# Designing a Nanobody Against a VOC Domain-Containing Protein

The target is a VOC domain-containing protein from an unclassified member of the Planctomycetota.

Target sequence: MARFHHVGVPSKVRRDGETYLEGGKVHITDPGRHPYGFEYLRFERGSPLPKELQTMPHVAFMVESVEAALEGEKVVLPPLDATPELRVAFIMKDGVLIEVMQRR

Starting nanobody, the first working design, numbered sequentially along the chain: QVQLQESGGGLVQPGGSLRLSCAASGSGFRILSMGWYRQDPGKGRELVALILDNGFTNYAGSVKGRFTISRDNAKNTVYLEMSSLKPEDTAVYYCNAGVSDDDGKYRRFWGQGTQVTVSS

Predicted starting complex, target first:
Amino acid sequence: MARFHHVGVPSKVRRDGETYLEGGKVHITDPGRHPYGFEYLRFERGSPLPKELQTMPHVAFMVESVEAALEGEKVVLPPLDATPELRVAFIMKDGVLIEVMQRR
Amino acid sequence: QVQLQESGGGLVQPGGSLRLSCAASGSGFRILSMGWYRQDPGKGRELVALILDNGFTNYAGSVKGRFTISRDNAKNTVYLEMSSLKPEDTAVYYCNAGVSDDDGKYRRFWGQGTQVTVSS
Repeated sequence: MARFHHVGVPSKVRRDGETYLEGGKVHITDPGRHPYGFEYLRFERGSPLPKELQTMPHVAFMVESVEAALEGEKVVLPPLDATPELRVAFIMKDGVLIEVMQRR
Repeated sequence: QVQLQESGGGLVQPGGSLRLSCAASGSGFRILSMGWYRQDPGKGRELVALILDNGFTNYAGSVKGRFTISRDNAKNTVYLEMSSLKPEDTAVYYCNAGVSDDDGKYRRFWGQGTQVTVSS
């Protein structure tokens, strides 16, 4: 069962409390500290992540298995470890950019 | 269908090096990623390294700086250069390909696995 986690919002605004994810060249905020669950994403020039992630809002869900959630879907970013504890992937479904996440 | 042919496993002493190879063949798909997972007995398969079709690489923290993944686009082959090997690296290593099929749908394919053993 997928459980809602956050809404990802690309933004060029620098914000307090950003954490830098070096592999994606992106600064993110904590959605738990936002009244609507927004995770703002501020990408650096040269980020290797797909353009959809850099330009579109996304809805993120915790799932039991990222690999199982992706079967048969249109994949934007194949599964990878965003941190040692978190596996992620992105799909496009019905025009909506969806992040699926799995604790390791 | 994608077929993955692995090679390069074996027995090596601590501090040694190995090179794993995985060649992909088949038609009717676009490869989005290729890489290596490893499995200890009784555990699930864990990511070791992967390379995306745009060249982006992703490594497990435990191998970063010691392992290097690369791709030979002409041969549709990925390589894992493993150096400074430790007993903790002992596992069956599986090649994996994530692909988009003719309908644009994601599928995963696995190699048969190759044993890497790091022992004194």

Every structure and every binding outcome below is computed from a modelled interface; none is measured.

## 1. p.Leu50Trp

The substitution p.Leu50Trp, in CDR2 of the binder, is expected to weaken binding, and by a wide margin. The working design stays unchanged.

In the working design, binder Leu50 makes a nonpolar contact with target Leu80, on a strand. With tryptophan in its place, the model no longer settles on a reliable placement against the target. A likely reason is size: the spot suits a compact leucine, and the much larger indole may not fit.

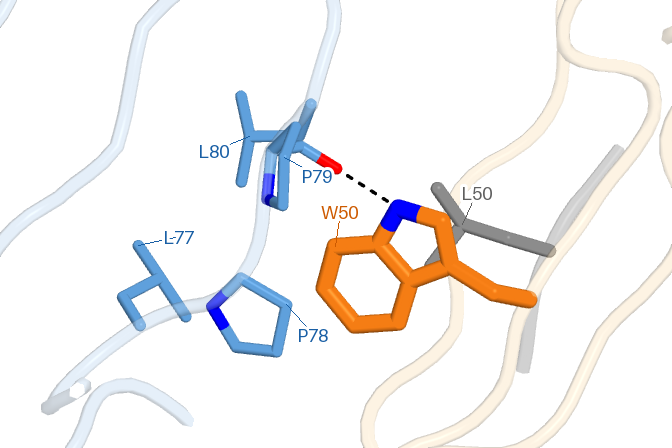
Close-up of p.Leu50Trp near target residues Leu77, Pro78, Pro79 and Leu80, with the old side chain in gray, the new one in orange and the target in blue. Here and below, any dashes link polar atoms that lie close in one sampled model; a bond that most other predictions lack is treated as absent in the text.

## 2. p.Asn58Tyr

Binding to the target is what is examined for the p.Asn58Tyr candidate, and the predicted result is a large loss relative to the working design, which is kept.

Asn58 also sits in CDR2. Its side chain hydrogen-bonds to the backbone of target Asp81 and rests against Leu80. The tyrosine version has no dependable modelled pose, so neither contact can be counted on. Perhaps the bulkier ring cannot take the place of a small polar amide here.

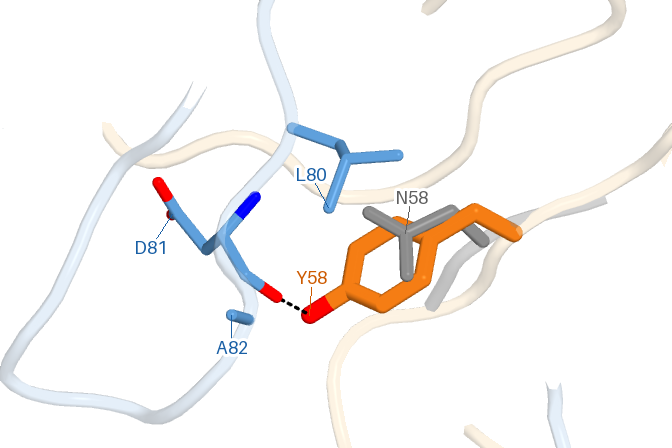
Close-up of p.Asn58Tyr near target residues Leu80, Asp81 and Ala82.

## 3. p.Ser33Tyr

In terms of predicted binding, p.Ser33Tyr is a step backward from the working design, which carries on as before.

Ser33, in CDR1, lies against target Pro78, part of a loop. Tyrosine keeps that contact and adds Pro79, yet the prediction still falls. More contact is therefore not the same as better binding. One plausible reading is that the large side chain costs more in crowding than it earns from the second proline.

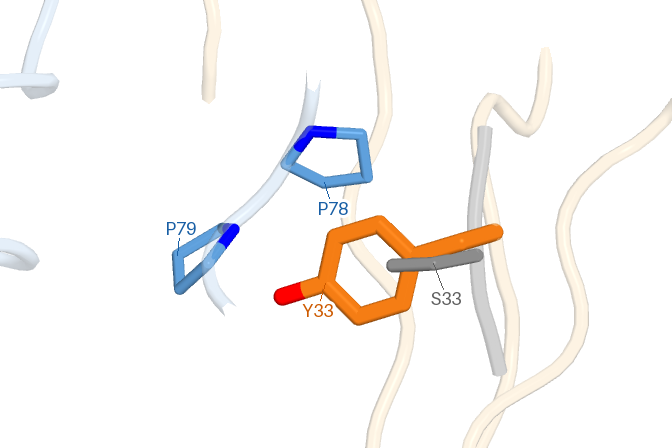
Close-up of p.Ser33Tyr near target residues Pro78 and Pro79.

## 4. p.Ser33Trp

At the same CDR1 position, p.Ser33Trp is expected to weaken binding. The working design is not replaced.

Tryptophan touches target Pro78, just as the serine does, and gains no new partner. Aromatic rings often pair well with prolines, but that general preference does not pay off here. As with tyrosine, the side chain's bulk is the likeliest problem.

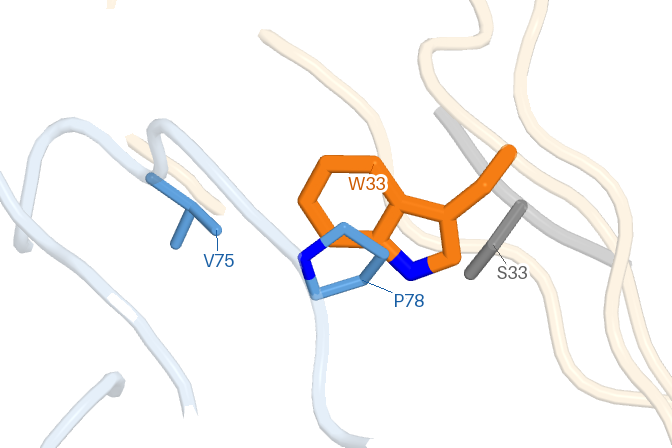
Close-up of p.Ser33Trp near target residues Val75 and Pro78.

## 5. p.Leu50Phe

Binding to the target is examined for the p.Leu50Phe candidate, and the predicted result is a large loss relative to the working design, which remains in place.

This substitution returns to the CDR2 leucine that contacts target Leu80. Phenylalanine is smaller than tryptophan and fully nonpolar, but again the model finds no trustworthy pose. Since polarity hardly changes, the shape and size of the aromatic ring are the more likely cause.

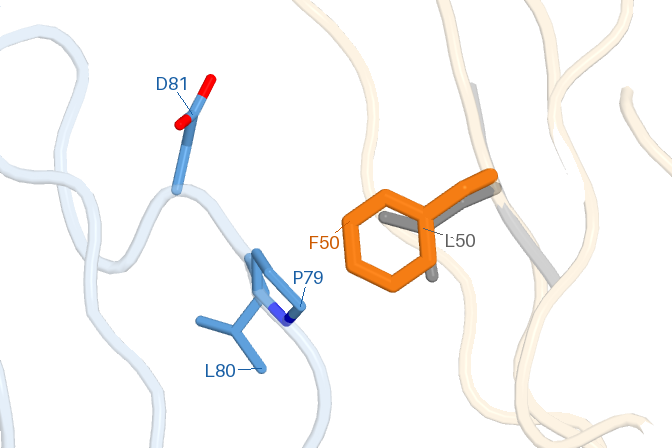
Close-up of p.Leu50Phe near target residues Pro79, Leu80 and Asp81.

## 6. p.Phe56Met

In terms of predicted binding, p.Phe56Met is an improvement over the working design. It is carried forward, so position 56 is now methionine.

Phe56, in CDR2, touches Gly23 and Pro48 on the target. Methionine gives up Gly23, keeps Pro48 and reaches Leu49. Elsewhere, binder Leu32 gains contact with target Pro78, and binder Asn58 with Asp81. A flexible, nonpolar side chain may simply adapt better to this loop than a rigid ring.

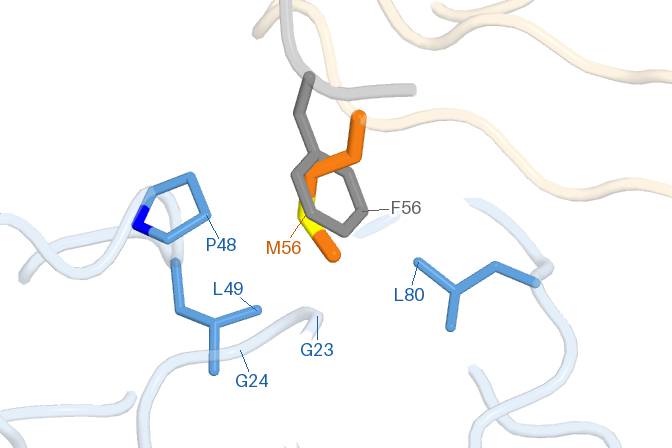
Close-up of p.Phe56Met near target residues Gly23, Gly24, Pro48, Leu49 and Leu80.

## 7. p.Ser33Gly + p.Asn58Glu

The pair p.Ser33Gly + p.Asn58Glu is expected to weaken binding, and the working design keeps its serine and asparagine.

Glycine has no side chain to hold against target Pro78, and that contact disappears. Glu58 still hydrogen-bonds to the backbone of target Asp81 and gains a salt bridge with Arg87, but its negative charge also lies close to that of Asp81. Binder Leu50 loses Leu80 as well. Charge repulsion may offset the new salt bridge, though the two substitutions cannot be judged separately.

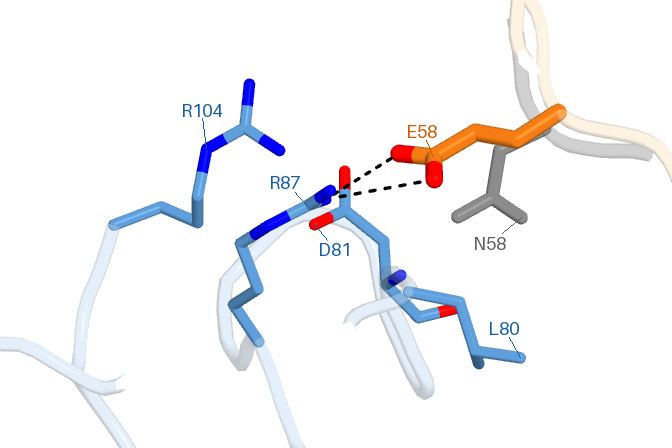
Close-up of p.Asn58Glu near target residues Leu80, Asp81, Arg87 and Arg104.

## 8. p.Ser33Asn + p.Tyr106Asn

Binding to the target is examined for the p.Ser33Asn + p.Tyr106Asn candidate, and the predicted result is a large loss relative to the working design, which stands.

Tyr106, in CDR3, contacts target Leu70 and Val75, hydrogen-bonds to Glu67, and pairs backbone to backbone with Gly72 and Glu73. With both substitutions, no reliable pose emerges. Asparagine is too small and polar to replace the ring's nonpolar surface, which may explain much of the loss, but the change at position 33 could contribute.

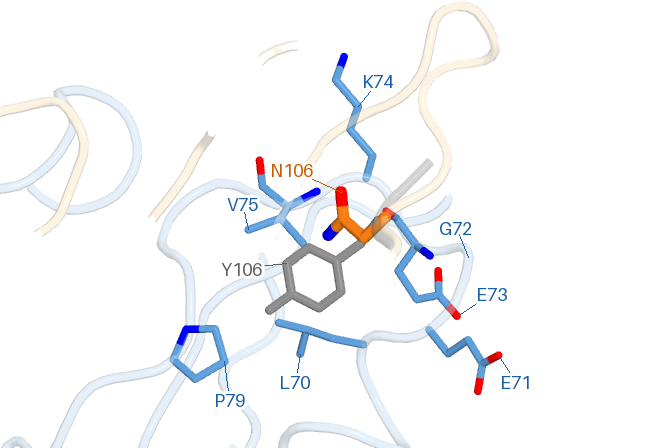
Close-up of p.Tyr106Asn, laid onto the earlier design's pose, near target residues Leu70, Glu71, Gly72, Glu73, Lys74, Val75 and Pro79.

## 9. p.Leu32Val

In terms of predicted binding, p.Leu32Val is a step backward from the working design, so leucine is retained.

Leu32, in CDR1, touches target Val75 and Pro78. Valine holds on to Pro78 but loses Val75, and binder Asn58 no longer rests against Asp81. Valine is shorter than leucine by one carbon, which probably leaves it unable to cover both target residues.

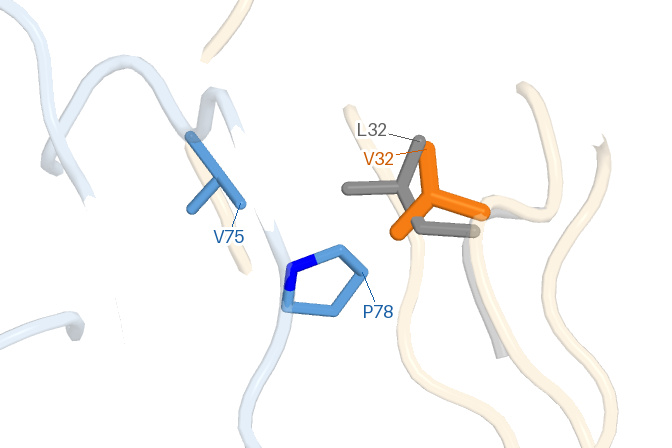
Close-up of p.Leu32Val near target residues Val75 and Pro78.

## 10. p.Leu52Phe

The CDR2 substitution p.Leu52Phe is expected to leave binding about as it is. With no predicted gain, the working design still carries leucine.

Leu52 lies against target Pro78. Phenylalanine keeps that contact and extends to Leu80, while binder Leu47 picks up Asp81. Against this, binder Leu50 loses its own contact with Leu80. The gains and the loss may roughly cancel.

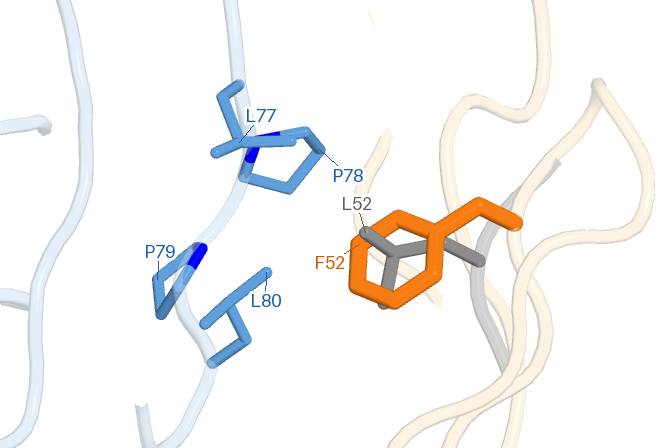
Close-up of p.Leu52Phe near target residues Leu77, Pro78, Pro79 and Leu80.

## 11. p.Tyr106Asn + p.Arg108Glu

Binding to the target is examined for the p.Tyr106Asn + p.Arg108Glu candidate, and the predicted result is a large loss relative to the working design, which is unchanged.

Both residues are in CDR3. Arg108 forms a salt bridge with target Glu67, on a helix; glutamate would bring a negative charge towards another. Asn106 again removes the tyrosine ring. The model offers no dependable pose, and either change could be responsible.

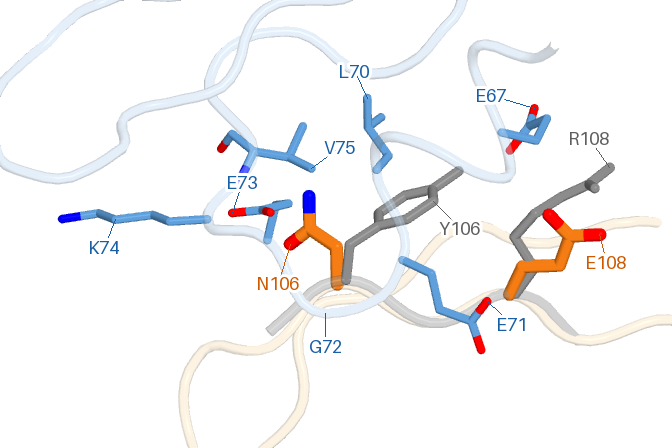
Close-up of p.Tyr106Asn and p.Arg108Glu, laid onto the earlier design's pose, near target residues Glu67, Leu70, Glu71, Gly72, Glu73, Lys74 and Val75.

## 12. p.Leu52Gln + p.Gly104Pro

In terms of predicted binding, p.Leu52Gln + p.Gly104Pro is a large step backward from the working design, which is kept.

Gln52 stays against target Pro78 and hydrogen-bonds to the backbone of Pro78 and Pro79. Pro104, in CDR3, sits against Lys74, where glycine had only marginal contact. Binder Leu50 loses Leu80. The added contacts do not account for so large a drop; proline's stiffening of the CDR3 backbone is one possible cause, but the pair is not separated.

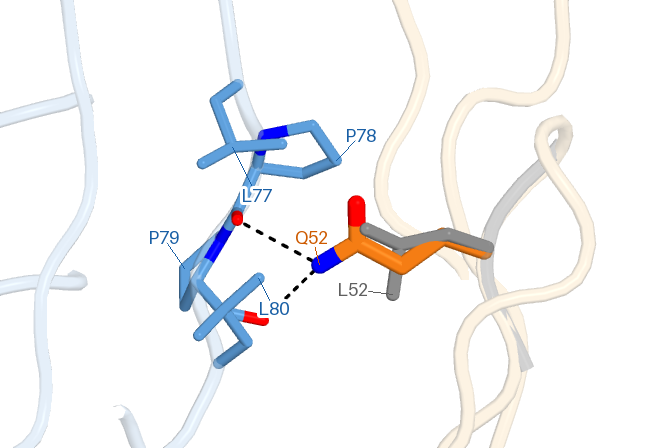
Close-up of p.Leu52Gln near target residues Leu77, Pro78, Pro79 and Leu80.

## 13. p.Leu52Phe + p.Arg108Ser

The pair p.Leu52Phe + p.Arg108Ser is expected to improve binding. Both substitutions enter the working design.

Phe52 touches target Pro78 and Leu80, as it does alone. Ser108 gives up the salt bridge with Glu67 and only grazes Glu67 and Glu71. Binder Leu47 gains Asp81, while Leu50 and Asn58 each lose a contact. Because p.Leu52Phe alone is predicted to be neutral on this same background, the gain appears to need serine at 108, either by itself or in combination. The contacts do not show why losing a salt bridge should help.

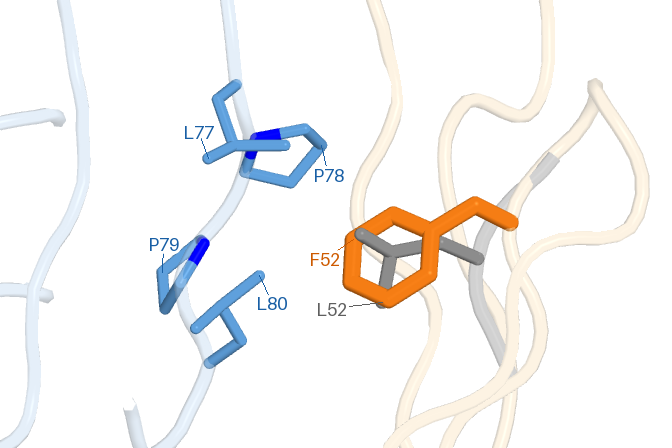
Close-up of p.Leu52Phe near target residues Leu77, Pro78, Pro79 and Leu80.

## 14. p.Met56Ile

Binding to the target is examined for the p.Met56Ile candidate, and the predicted result is a large loss relative to the working design, which keeps methionine.

Met56 spans target Pro48 and Leu49; isoleucine retains only Pro48. Both side chains are nonpolar, so the difference more likely lies in shape: isoleucine is shorter and branched, and seems less able to reach along the loop. One lost contact is still a thin explanation for a drop this large.

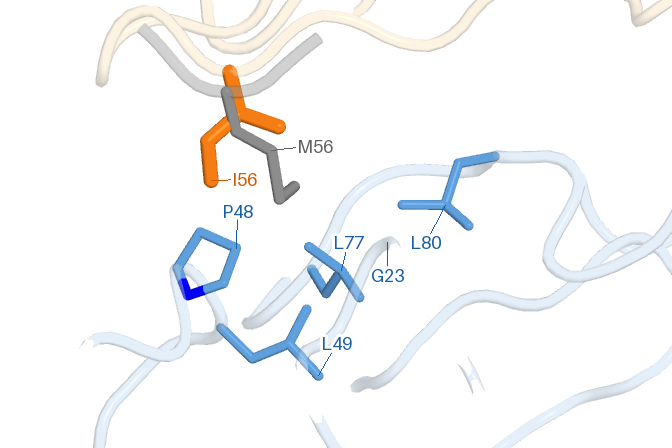
Close-up of p.Met56Ile near target residues Gly23, Pro48, Leu49, Leu77 and Leu80.

## 15. p.Tyr106Trp

In terms of predicted binding, p.Tyr106Trp is neither a clear gain nor a clear loss relative to the working design, which retains tyrosine.

Trp106 keeps the contacts with target Leu70, Val75 and Pro79, adds Pro78, and preserves the backbone pairing with Gly72 and Glu73. In exchange, binder Leu32 loses Val75. A second large aromatic residue seems able to do the same job as the first.

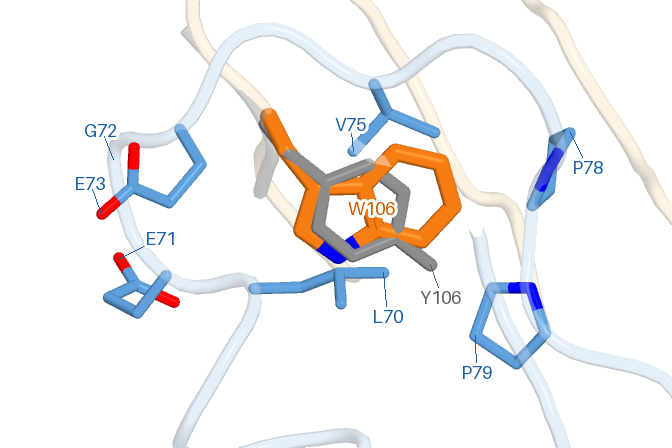
Close-up of p.Tyr106Trp near target residues Leu70, Glu71, Gly72, Glu73, Val75, Pro78 and Pro79.

## 16. p.Phe52Tyr

The substitution p.Phe52Tyr is expected to improve binding, and tyrosine joins the working design.

Tyr52 keeps the ring's contacts with target Pro78 and Leu80 and adds a side-chain hydrogen bond to the backbone of Pro79. Nearby, binder Tyr37 gains contact and a hydrogen bond with Glu67, and Leu47 reaches Pro79. The likely advantage is an aromatic surface that can also satisfy a polar backbone group.

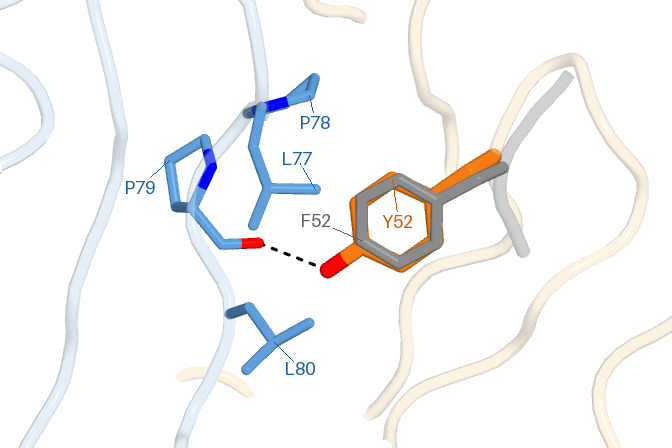
Close-up of p.Phe52Tyr near target residues Leu77, Pro78, Pro79 and Leu80.

## The best design

The best design overall is this last one. It differs from the starting nanobody by p.Leu52Tyr + p.Phe56Met + p.Arg108Ser, and is predicted to bind far better.

Best design: QVQLQESGGGLVQPGGSLRLSCAASGSGFRILSMGWYRQDPGKGRELVALIYDNGMTNYAGSVKGRFTISRDNAKNTVYLEMSSLKPEDTAVYYCNAGVSDDDGKYRSFWGQGTQVTVSS

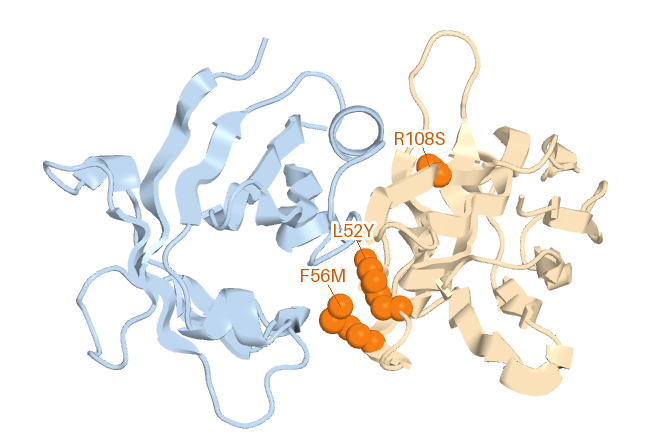
The whole complex, with the target in pale blue, the binder in pale orange and the side chains that differ from the start as orange spheres.

## What this target wants from a binder

The predictions favor a largely nonpolar surface against target Val75, Pro78 and Leu80, with a few well-placed hydrogen bonds. In CDR1, position 32 favors leucine over valine. Position 33 favors small serine over tyrosine or tryptophan; glycine and asparagine also fare badly there, but only alongside other changes.

In CDR2, position 50 favors leucine and tolerates neither large aromatic tried. Position 52 favors tyrosine, which combines a ring with a hydrogen bond. Position 56 favors flexible methionine over phenylalanine or isoleucine. Position 58 favors asparagine over tyrosine, and glutamate beside target Asp81 looks risky, though it was tried only in a pair.

In CDR3, position 106 favors a large aromatic, tyrosine or tryptophan; asparagine fails in both pairs that contain it. Serine at 108 is favored in the presence of an aromatic residue at 52, so a visible salt bridge is not always worth keeping. Glutamate at 108 and proline at 104 appear only in failing pairs and remain doubtful.

The broader lesson is to match size and shape first, and not to judge a substitution by its number of contacts alone.